# Mutating an antibody against an acyltransferase

The target is an acyltransferase from Actinomycetota, or possibly one domain of it. Its site is a patch of loops mixing charged and hydrophobic residues.

Target sequence: MFPQTTIFGEKYIRIGTDTMIGSNVALSAGMMPGQECFSDPVVSIGDRVLIGRGSGIVGHLSIVIEDDVWTGHNVYITDQNQDHVE

Starting antibody Fv: VH: EVQLVESGGGLVQPGGSLRLSCAASGFTLDDAIMHWVRQAPGKGLEWVASISSNIDVTYYADSVKGRFTISADTSKNTAYLQMNSLRAEDTAVYYCARISALRPSGGLDYWGQGTLVTVSS VL: DIQMTQSPSSLSASVGDRVTITCRASQSIRNYLAWYQQKPGKAPKLLIYSASTLQSGVPSRFSGSRSGTDFTLTISSLQPEDFATYYCQQDFRFFELTFGQGTKVEIK

This is the structural model for those sequences.
């Protein structure tokens, strides 16, 4: 279990072994009320991943984080395009 | 270039305390897991403690739990090992070393020169 | 804990010899194994990571291999600067590293 992690839609989230998640991280899959997810899992996090504190991973379709990926803190990862993508 | 420089070693009586420092340059501590590894005279390498300031976690070898505290000050880019209740078997050269976020399965690619801690009556 | 059993504890060899050092893990660690060289009074130096990948700047006479939980460091033609102590180390767990006992390679 990952203390201080906010999890939304956890049945569509997979987390590998020895993966560590920092404090105040948000993991979310399938945010819209009544929305059915397009994949299972929507958020797939591999083994030996480090997610830096204060980060958010917000999946609506499919997010895959491979083994041995380390993020910095306060990183936002989403499969939904925002207003501008540069 | 990446450099790690340990300091703070010395002679101390059993039951005493020391604080070791590991000053890092060429990378930020948030981009690594920092480790302390010690080597008693004529002996092999023994992992002591680890810290990730990125995820705010620490880990300790059983032999030092409750006595040693690893910490980091990211503003000074320095890791620390606070050693309390020292025993004769803690006598060793203490190295700091890193695993880089750029290569998480890449082993301990950079080590400091080591600092000697001698615990003797 | 994951135990790393390294053999032999020491060996004597001549310049030009092929040297093989073995490390066995007590459980599967996949390919998360590193090899280090240490000379007296110096810090360890990374030679090989991920079982078989050569660290930058390390001579090609060094190689590593894996068969299940058995890992091998090979020096194809021993040079005078290779007389040192060698350690294997698992990093399957970032935070609970374990080292083999070491192998001292001495001049015959």
């Amino acid at each position: 279990m990952f203390p201080q992690t906010t999890i939304f839609g956890e049945k569509y989230i997979r987390i590998g072994t020895d993966t560590m998640i920092g404090s105040n991280v948000a993991l979310s899959a399938g945010m819209m009320p009544g929305q059915e997810c397009f994949s299972d899992p929507v958020v797939s996090i591999g083994d030996r991943v480090l997610i830096g504190r204060g980060s958010g991973i917000v999946g609506h379709l499919s997010i895959v984080i491979e083994d041995d990926v380390w993020t910095g803190h306060n990183v936002y990862i989403t499969d939904q395009n925002q207003d501008h993508v540069e | 270039e990446v450099q790690l420089v340990e300091s703070g070693g010395g002679l101390v009586q059993p039951g005493g305390s020391l604080r070791l420092s590991c000053a890092a340059s060429g990378f930020t501590l948030d981009d690594a897991i920092m480790h302390w590894v010690r080597q008693a005279p004529g002996k092999g390498l023994e992992w002591v403690a680890s810290i990730s300031s990125n995820i705010d976690v620490t880990y300790y070898a059983d032999s030092v739990k409750g006595r040693f505290t690893i910490s980091a000050d990211t503003s000074k880019n320095t890791a620390y090992l606070q050693m309390n209740s020292l025993r004769a078997e803690d006598t060793a050269v203490y190295y700091c070393a890193r695993i880089s976020a750029l290569r998480p399965s890449g082993g301990l690619d950079y080590w400091g020169q080591g600092t000697l801690v001698t615990v003797s009556s | 804990d994951i135990q790393m059993t390294q053999s032999p504890s020491s060996l004597s060899a001549s310049v030009g010899d092929r040297v093989t050092i073995t490390c066995r893990a007590s459980q599967s660690i996949r390919n998360y194994l590193a090899w280090y060289q240490q000379k007296p009074g110096k810090a360890p130096k990374l030679l090989i990571y991920s079982a078989s990948t050569l660290q930058s700047g390390v001579p090609s006479r060094f190689s590593g291999s894996r068969s299940g939980t058995d890992f091998t460091l090979t020096i194809s033609s021993l040079q005078p600067e290779d007389f040192a102590t060698y350690y294997c180390q698992q990093d399957f767990r970032f935070f609970e590293l374990t080292f083999g006992q070491g192998t001292k390679v001495e001049i015959k």

Every structure and binding effect described here is computed rather than measured. Residues are numbered sequentially along each chain, and each step mutates the incumbent, the best design so far.

## Step 1: light-chain F95W

Light-chain F95, in CDR-L3, rests against target M20. Does tryptophan here retain, exceed or fall short of the incumbent's binding?

Prediction: It falls short.

No reliable pose emerges to explain why, though the larger ring may fit poorly beside M20. Phenylalanine stays.

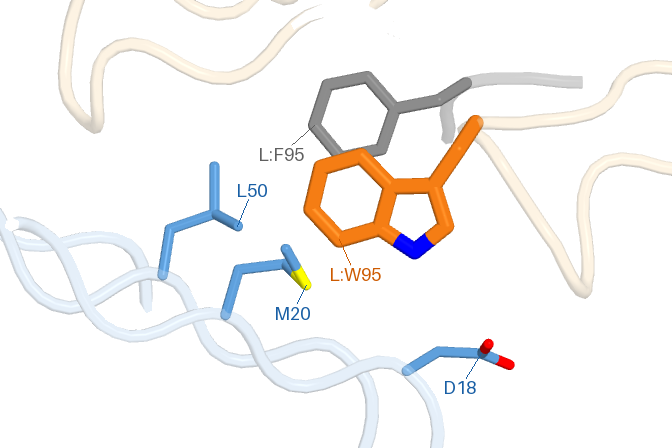
Light-chain F95W, old side chain gray and new orange, with target D18, M20 and L50 in blue. Only one of the repeated predictions is pictured each time, with dashes for its possible hydrogen bonds; the text goes by what most predictions agree on, which may be fewer bonds.

## Step 2: heavy-chain D30G, S52T and V57E

Heavy-chain D30, in CDR-H1, lies against target H73. In CDR-H2, S52 grazes target L50 and V57 makes no lasting contact. Are these mutations likely to strengthen binding?

Prediction: No, they probably weaken it.

The variant cannot be placed with confidence, and no single mutation can be blamed. All are dropped.

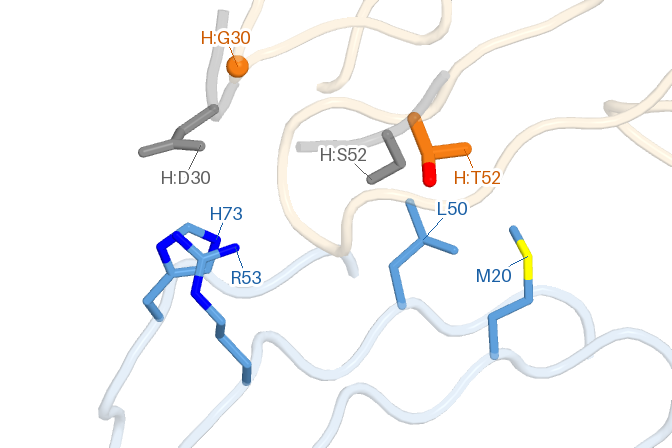
Heavy-chain D30G and S52T with target M20, L50, R53 and H73.

## Step 3: heavy-chain N54W

Heavy-chain N54, in CDR-H2, hydrogen-bonds through its backbone to target R53 and through its side chain to the backbone of target T71. Does tryptophan raise, lower or preserve binding?

Prediction: It lowers it.

The pose is uncertain, but a bulky ring plausibly cannot replace a small polar group so near the target's backbone. The incumbent stands.

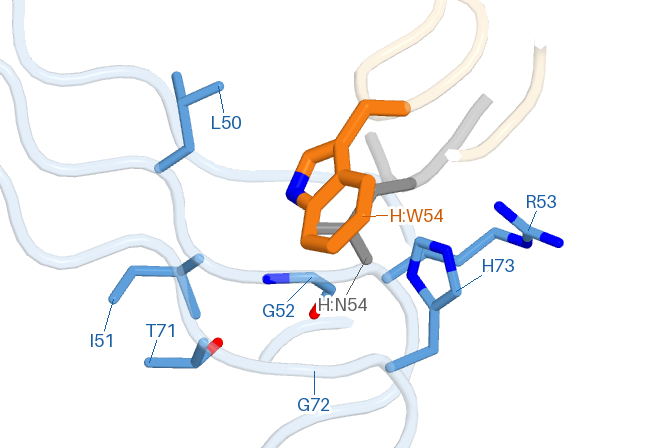
Heavy-chain N54W with target L50 to R53 and T71 to H73.

## Step 4: heavy-chain S100F

Heavy-chain S100, in CDR-H3, only brushes target W70. Does phenylalanine compromise recognition?

Prediction: Yes, recognition suffers.

Without a dependable pose, crowding within the antibody loop is only a guess. Serine stays.

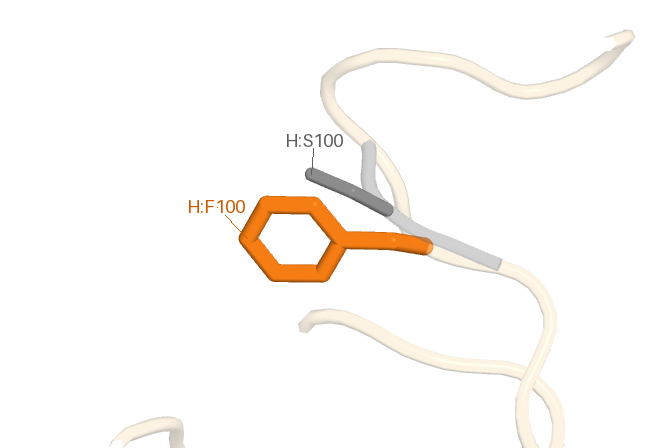
Heavy-chain S100F, with no target residue near enough to draw.

## Step 5: light-chain F94I

Light-chain F94, in CDR-L3, nestles against target R48, L50 and W70. We need a binder at least as good as the incumbent. Does isoleucine clear that bar?

Prediction: Yes, it roughly matches it.

Isoleucine touches the same residues, suggesting that a ring is not essential. Target R48 gains a hydrogen bond with light-chain Y32 but loses those with heavy-chain P104 and light-chain D91. The mutation is not kept.

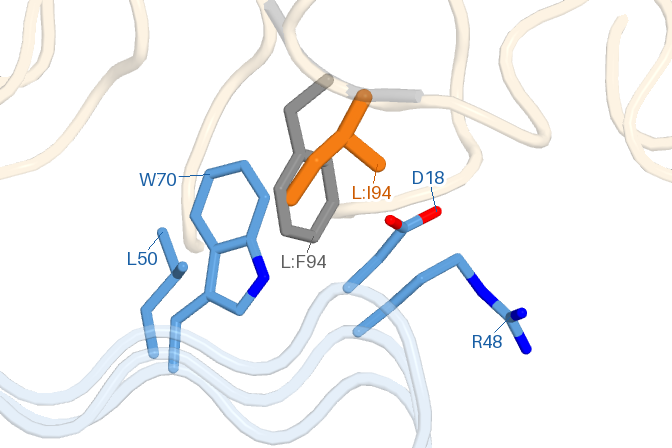
Light-chain F94I with target D18, R48, L50 and W70.

## Step 6: heavy-chain N54D and A101R, light-chain F94Y

Heavy-chain N54 bonds to target R53 and T71, and heavy-chain A101, in CDR-H3, touches target W70. Light-chain F94 meets target R48, L50 and W70. Is the combination positive, negative or null for affinity?

Prediction: Positive, most likely.

The aspartate keeps the R53 bonds, lies against target G72, and trades the T71 bond for bonds to target H73. The arginine rests on W70 and hydrogen-bonds to the backbone of W70 and T71. The tyrosine preserves the packing while adding bonds to W70 and the R48 backbone. These extra hydrogen bonds probably help, although the credit cannot be divided. All three mutations carry forward.

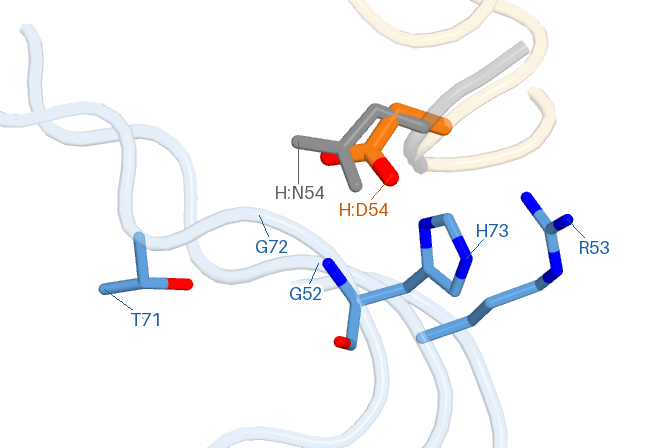
Heavy-chain N54D with target G52, R53, T71, G72 and H73.

## Step 7: heavy-chain R101A and P104S, light-chain Y94F

Heavy-chain R101 bonds to target W70 and T71, and light-chain Y94 to target R48 and W70. Heavy-chain P104, in CDR-H3, touches target D68 and W70 while its backbone bonds to R48. Does this variant retain, exceed or fall short of the incumbent's binding?

Prediction: It falls far short.

No trustworthy pose results. Removing the arginine and the tyrosine hydroxyl likely costs their hydrogen bonds, and serine may loosen the loop, but these effects are not separated. The incumbent stands.

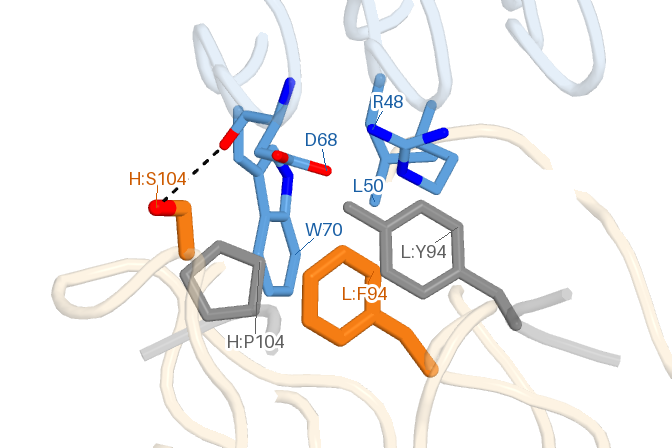
Light-chain Y94F and heavy-chain P104S with target R48, L50, D68 and W70.

## Step 8: heavy-chain R101T, light-chain R30M

Heavy-chain R101 reaches the target's backbone at W70 and T71. Light-chain R30, in CDR-L1, forms salt bridges with target D47 and D67. Is replacing both likely to strengthen binding?

Prediction: No, it probably weakens it greatly.

The pose is unresolved, but threonine lacks arginine's reach and methionine lacks its charge. Either loss could be responsible. Both arginines stay.

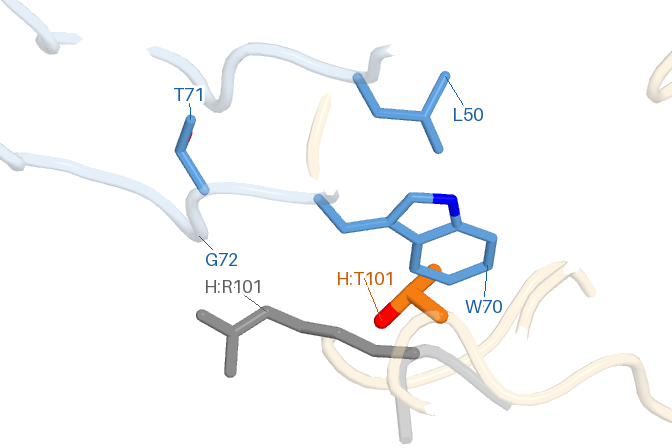
Heavy-chain R101T, laid onto the earlier design's pose, with target L50, W70, T71 and G72.

## Step 9: heavy-chain D31N

Heavy-chain D31, in CDR-H1, has only glancing contact with target W70. Does asparagine raise, lower or preserve binding?

Prediction: It roughly preserves it.

Asparagine is just as peripheral, so this charge seems to matter little, even though neighbouring heavy-chain D30 loses contact with target R53 and H73. The mutation is not kept.

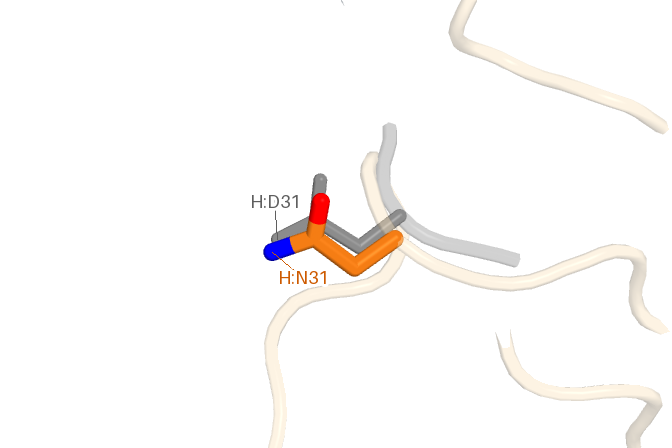
Heavy-chain D31N, with no target residue within drawing distance.

## Step 10: heavy-chain I55L, light-chain F92L

Heavy-chain I55, in CDR-H2, sits against target M20, G22 and L50. Light-chain F92, in CDR-L3, bonds through its backbone to target R48. Do the two leucines compromise recognition?

Prediction: No, recognition improves.

Both keep those contacts. Heavy-chain L55 also reaches target G52 and W70 and bonds backbone to backbone with target S23. Light-chain L92 adds packing against target D18 and R48. Better fit at either position may outweigh losses elsewhere, including heavy-chain I99 against target W70. Both carry forward.

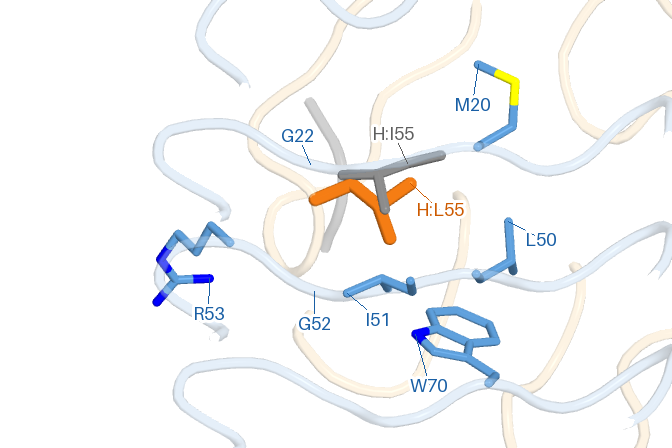
Heavy-chain I55L with target M20, G22, L50 to R53 and W70.

## Step 11: light-chain D91I

Light-chain D91, in CDR-L3, hydrogen-bonds to target R48 through its backbone. Is the isoleucine variant at least as good a binder as the incumbent?

Prediction: Yes, and it surpasses it.

The backbone bond persists, so direct contacts do not explain the gain. The effect may be indirect: heavy-chain I33, I99 and P104 regain packing against target L50, W70 and D68, respectively, while heavy-chain D54 and L55 shed some contacts. Isoleucine carries forward.

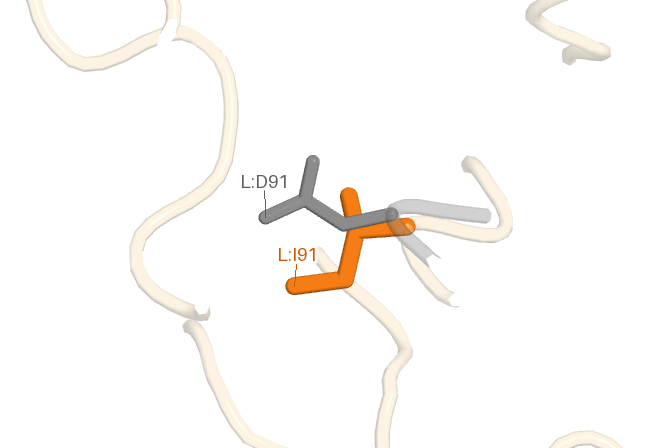
Light-chain D91I, with no target residue close enough to show.

## Step 12: light-chain Y94D

Light-chain Y94 covers target R48, L50 and W70, hydrogen-bonding to R48 and W70. Is aspartate positive, negative or null for affinity?

Prediction: Strongly negative, most likely.

No convincing pose is found. Since phenylalanine, isoleucine and tyrosine all pack here, a short, charged side chain probably leaves this hydrophobic patch poorly covered. Tyrosine stays.

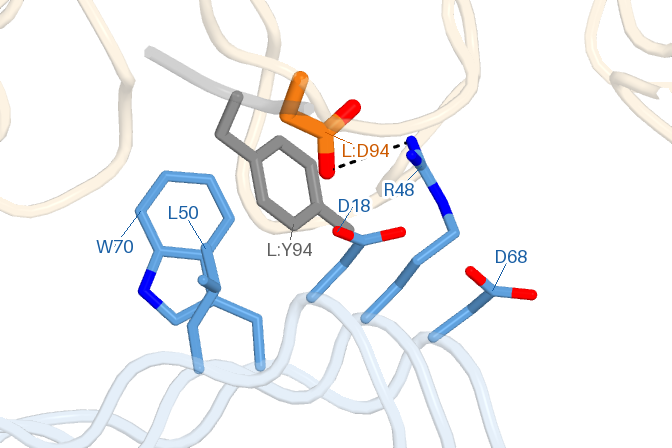
Light-chain Y94D with target D18, R48, L50, D68 and W70.

## Step 13: heavy-chain A32K and L55I

Heavy-chain A32, in CDR-H1, skims target W70. Heavy-chain L55 contacts target M20, G22, L50 and S23. Does this variant retain, exceed or fall short of the incumbent's binding?

Prediction: It falls far short.

Lysine still only skims W70, and isoleucine loses the S23 backbone bond. Heavy-chain D54 stops packing against target H73, although heavy-chain D56 gains a salt bridge to target R53. These modest shifts hardly explain so large a drop, and either mutation could be responsible. Neither is kept.

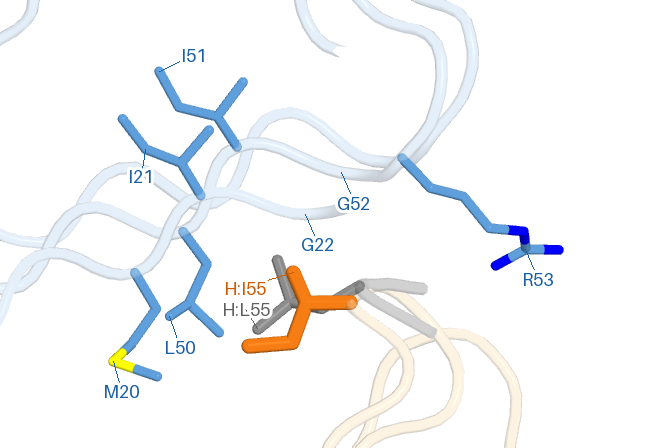
Heavy-chain L55I with target M20 to G22 and L50 to R53.

## Step 14: heavy-chain P104T

Heavy-chain P104 presses against target D68 and W70, its backbone bonded to target R48. Is threonine likely to strengthen binding?

Prediction: Yes, likely.

Threonine keeps the R48 bond and W70 packing, and its hydroxyl bonds to the D68 backbone, a plausible source of the gain amid other contact shifts. Serine also offers a hydroxyl, but it lacks the methyl group and appears in step 7 only alongside other mutations. Threonine carries forward.

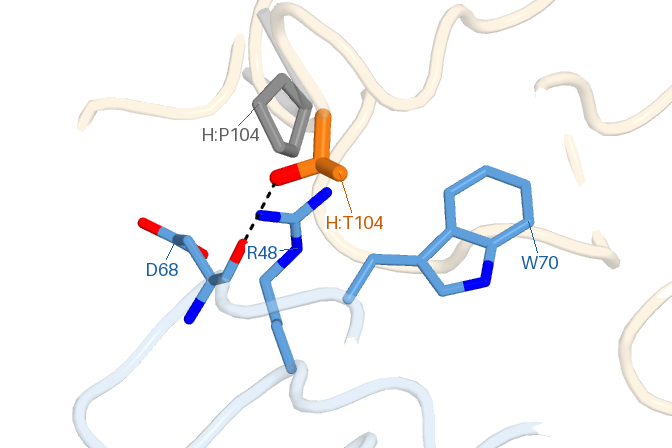
Heavy-chain P104T with target R48, D68 and W70.

## Step 15: heavy-chain L102I

Heavy-chain L102, in CDR-H3, has no persistent contact with the target. Does isoleucine raise, lower or preserve binding?

Prediction: It roughly preserves it.

Isoleucine makes no lasting contact either, which probably explains the indifference. Leucine stays.

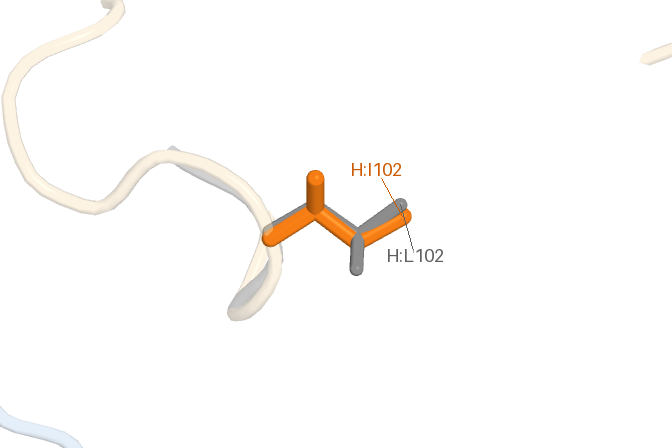
Heavy-chain L102I, with no target residue near enough to appear.

## The resulting design

The best design overall comes from step 14. It carries heavy-chain N54D, I55L, A101R and P104T with light-chain D91I, F92L and F94Y. It is predicted to bind far better than the start, with moderate confidence in the modelled interface.

Final sequence: VH: EVQLVESGGGLVQPGGSLRLSCAASGFTLDDAIMHWVRQAPGKGLEWVASISSDLDVTYYADSVKGRFTISADTSKNTAYLQMNSLRAEDTAVYYCARISRLRTSGGLDYWGQGTLVTVSS VL: DIQMTQSPSSLSASVGDRVTITCRASQSIRNYLAWYQQKPGKAPKLLIYSASTLQSGVPSRFSGSRSGTDFTLTISSLQPEDFATYYCQQILRYFELTFGQGTKVEIK

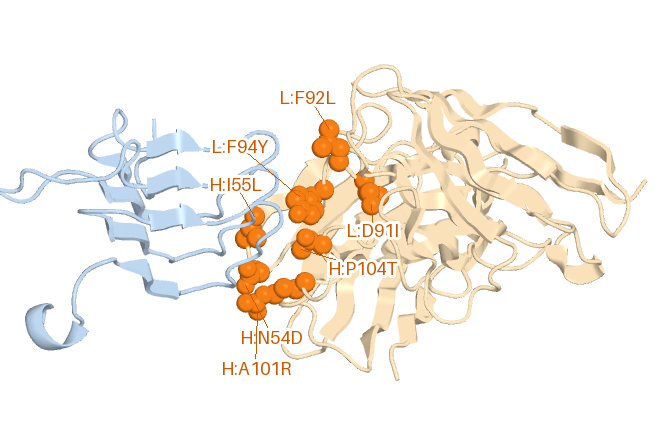
The final complex, target pale blue and binder pale orange, with side chains that differ from the start as orange spheres.

## What does this target want from a binder?

The predictions favor hydrophobic cover over target M20, L50 and W70, supplied by heavy-chain L55 and light-chain Y94 and F95. Around it, they favor side chains that hydrogen-bond to the target's loop backbone: compact ones at heavy-chain D54 and T104, and a long one at heavy-chain R101. Light-chain R30 and R93 supply positive charge for target D47, D67 and D18, while nonpolar light-chain I91 and L92 hold target R48 through their backbones. Among the retained mutations, only light-chain D91I and heavy-chain P104T show a predicted gain in isolation.

The predictions disfavor aspartate at light-chain 94, tryptophan at light-chain 95 or heavy-chain 54, and phenylalanine at heavy-chain 100. They also argue against the combinations that remove heavy-chain R101, and against pairing heavy-chain A32K with L55I.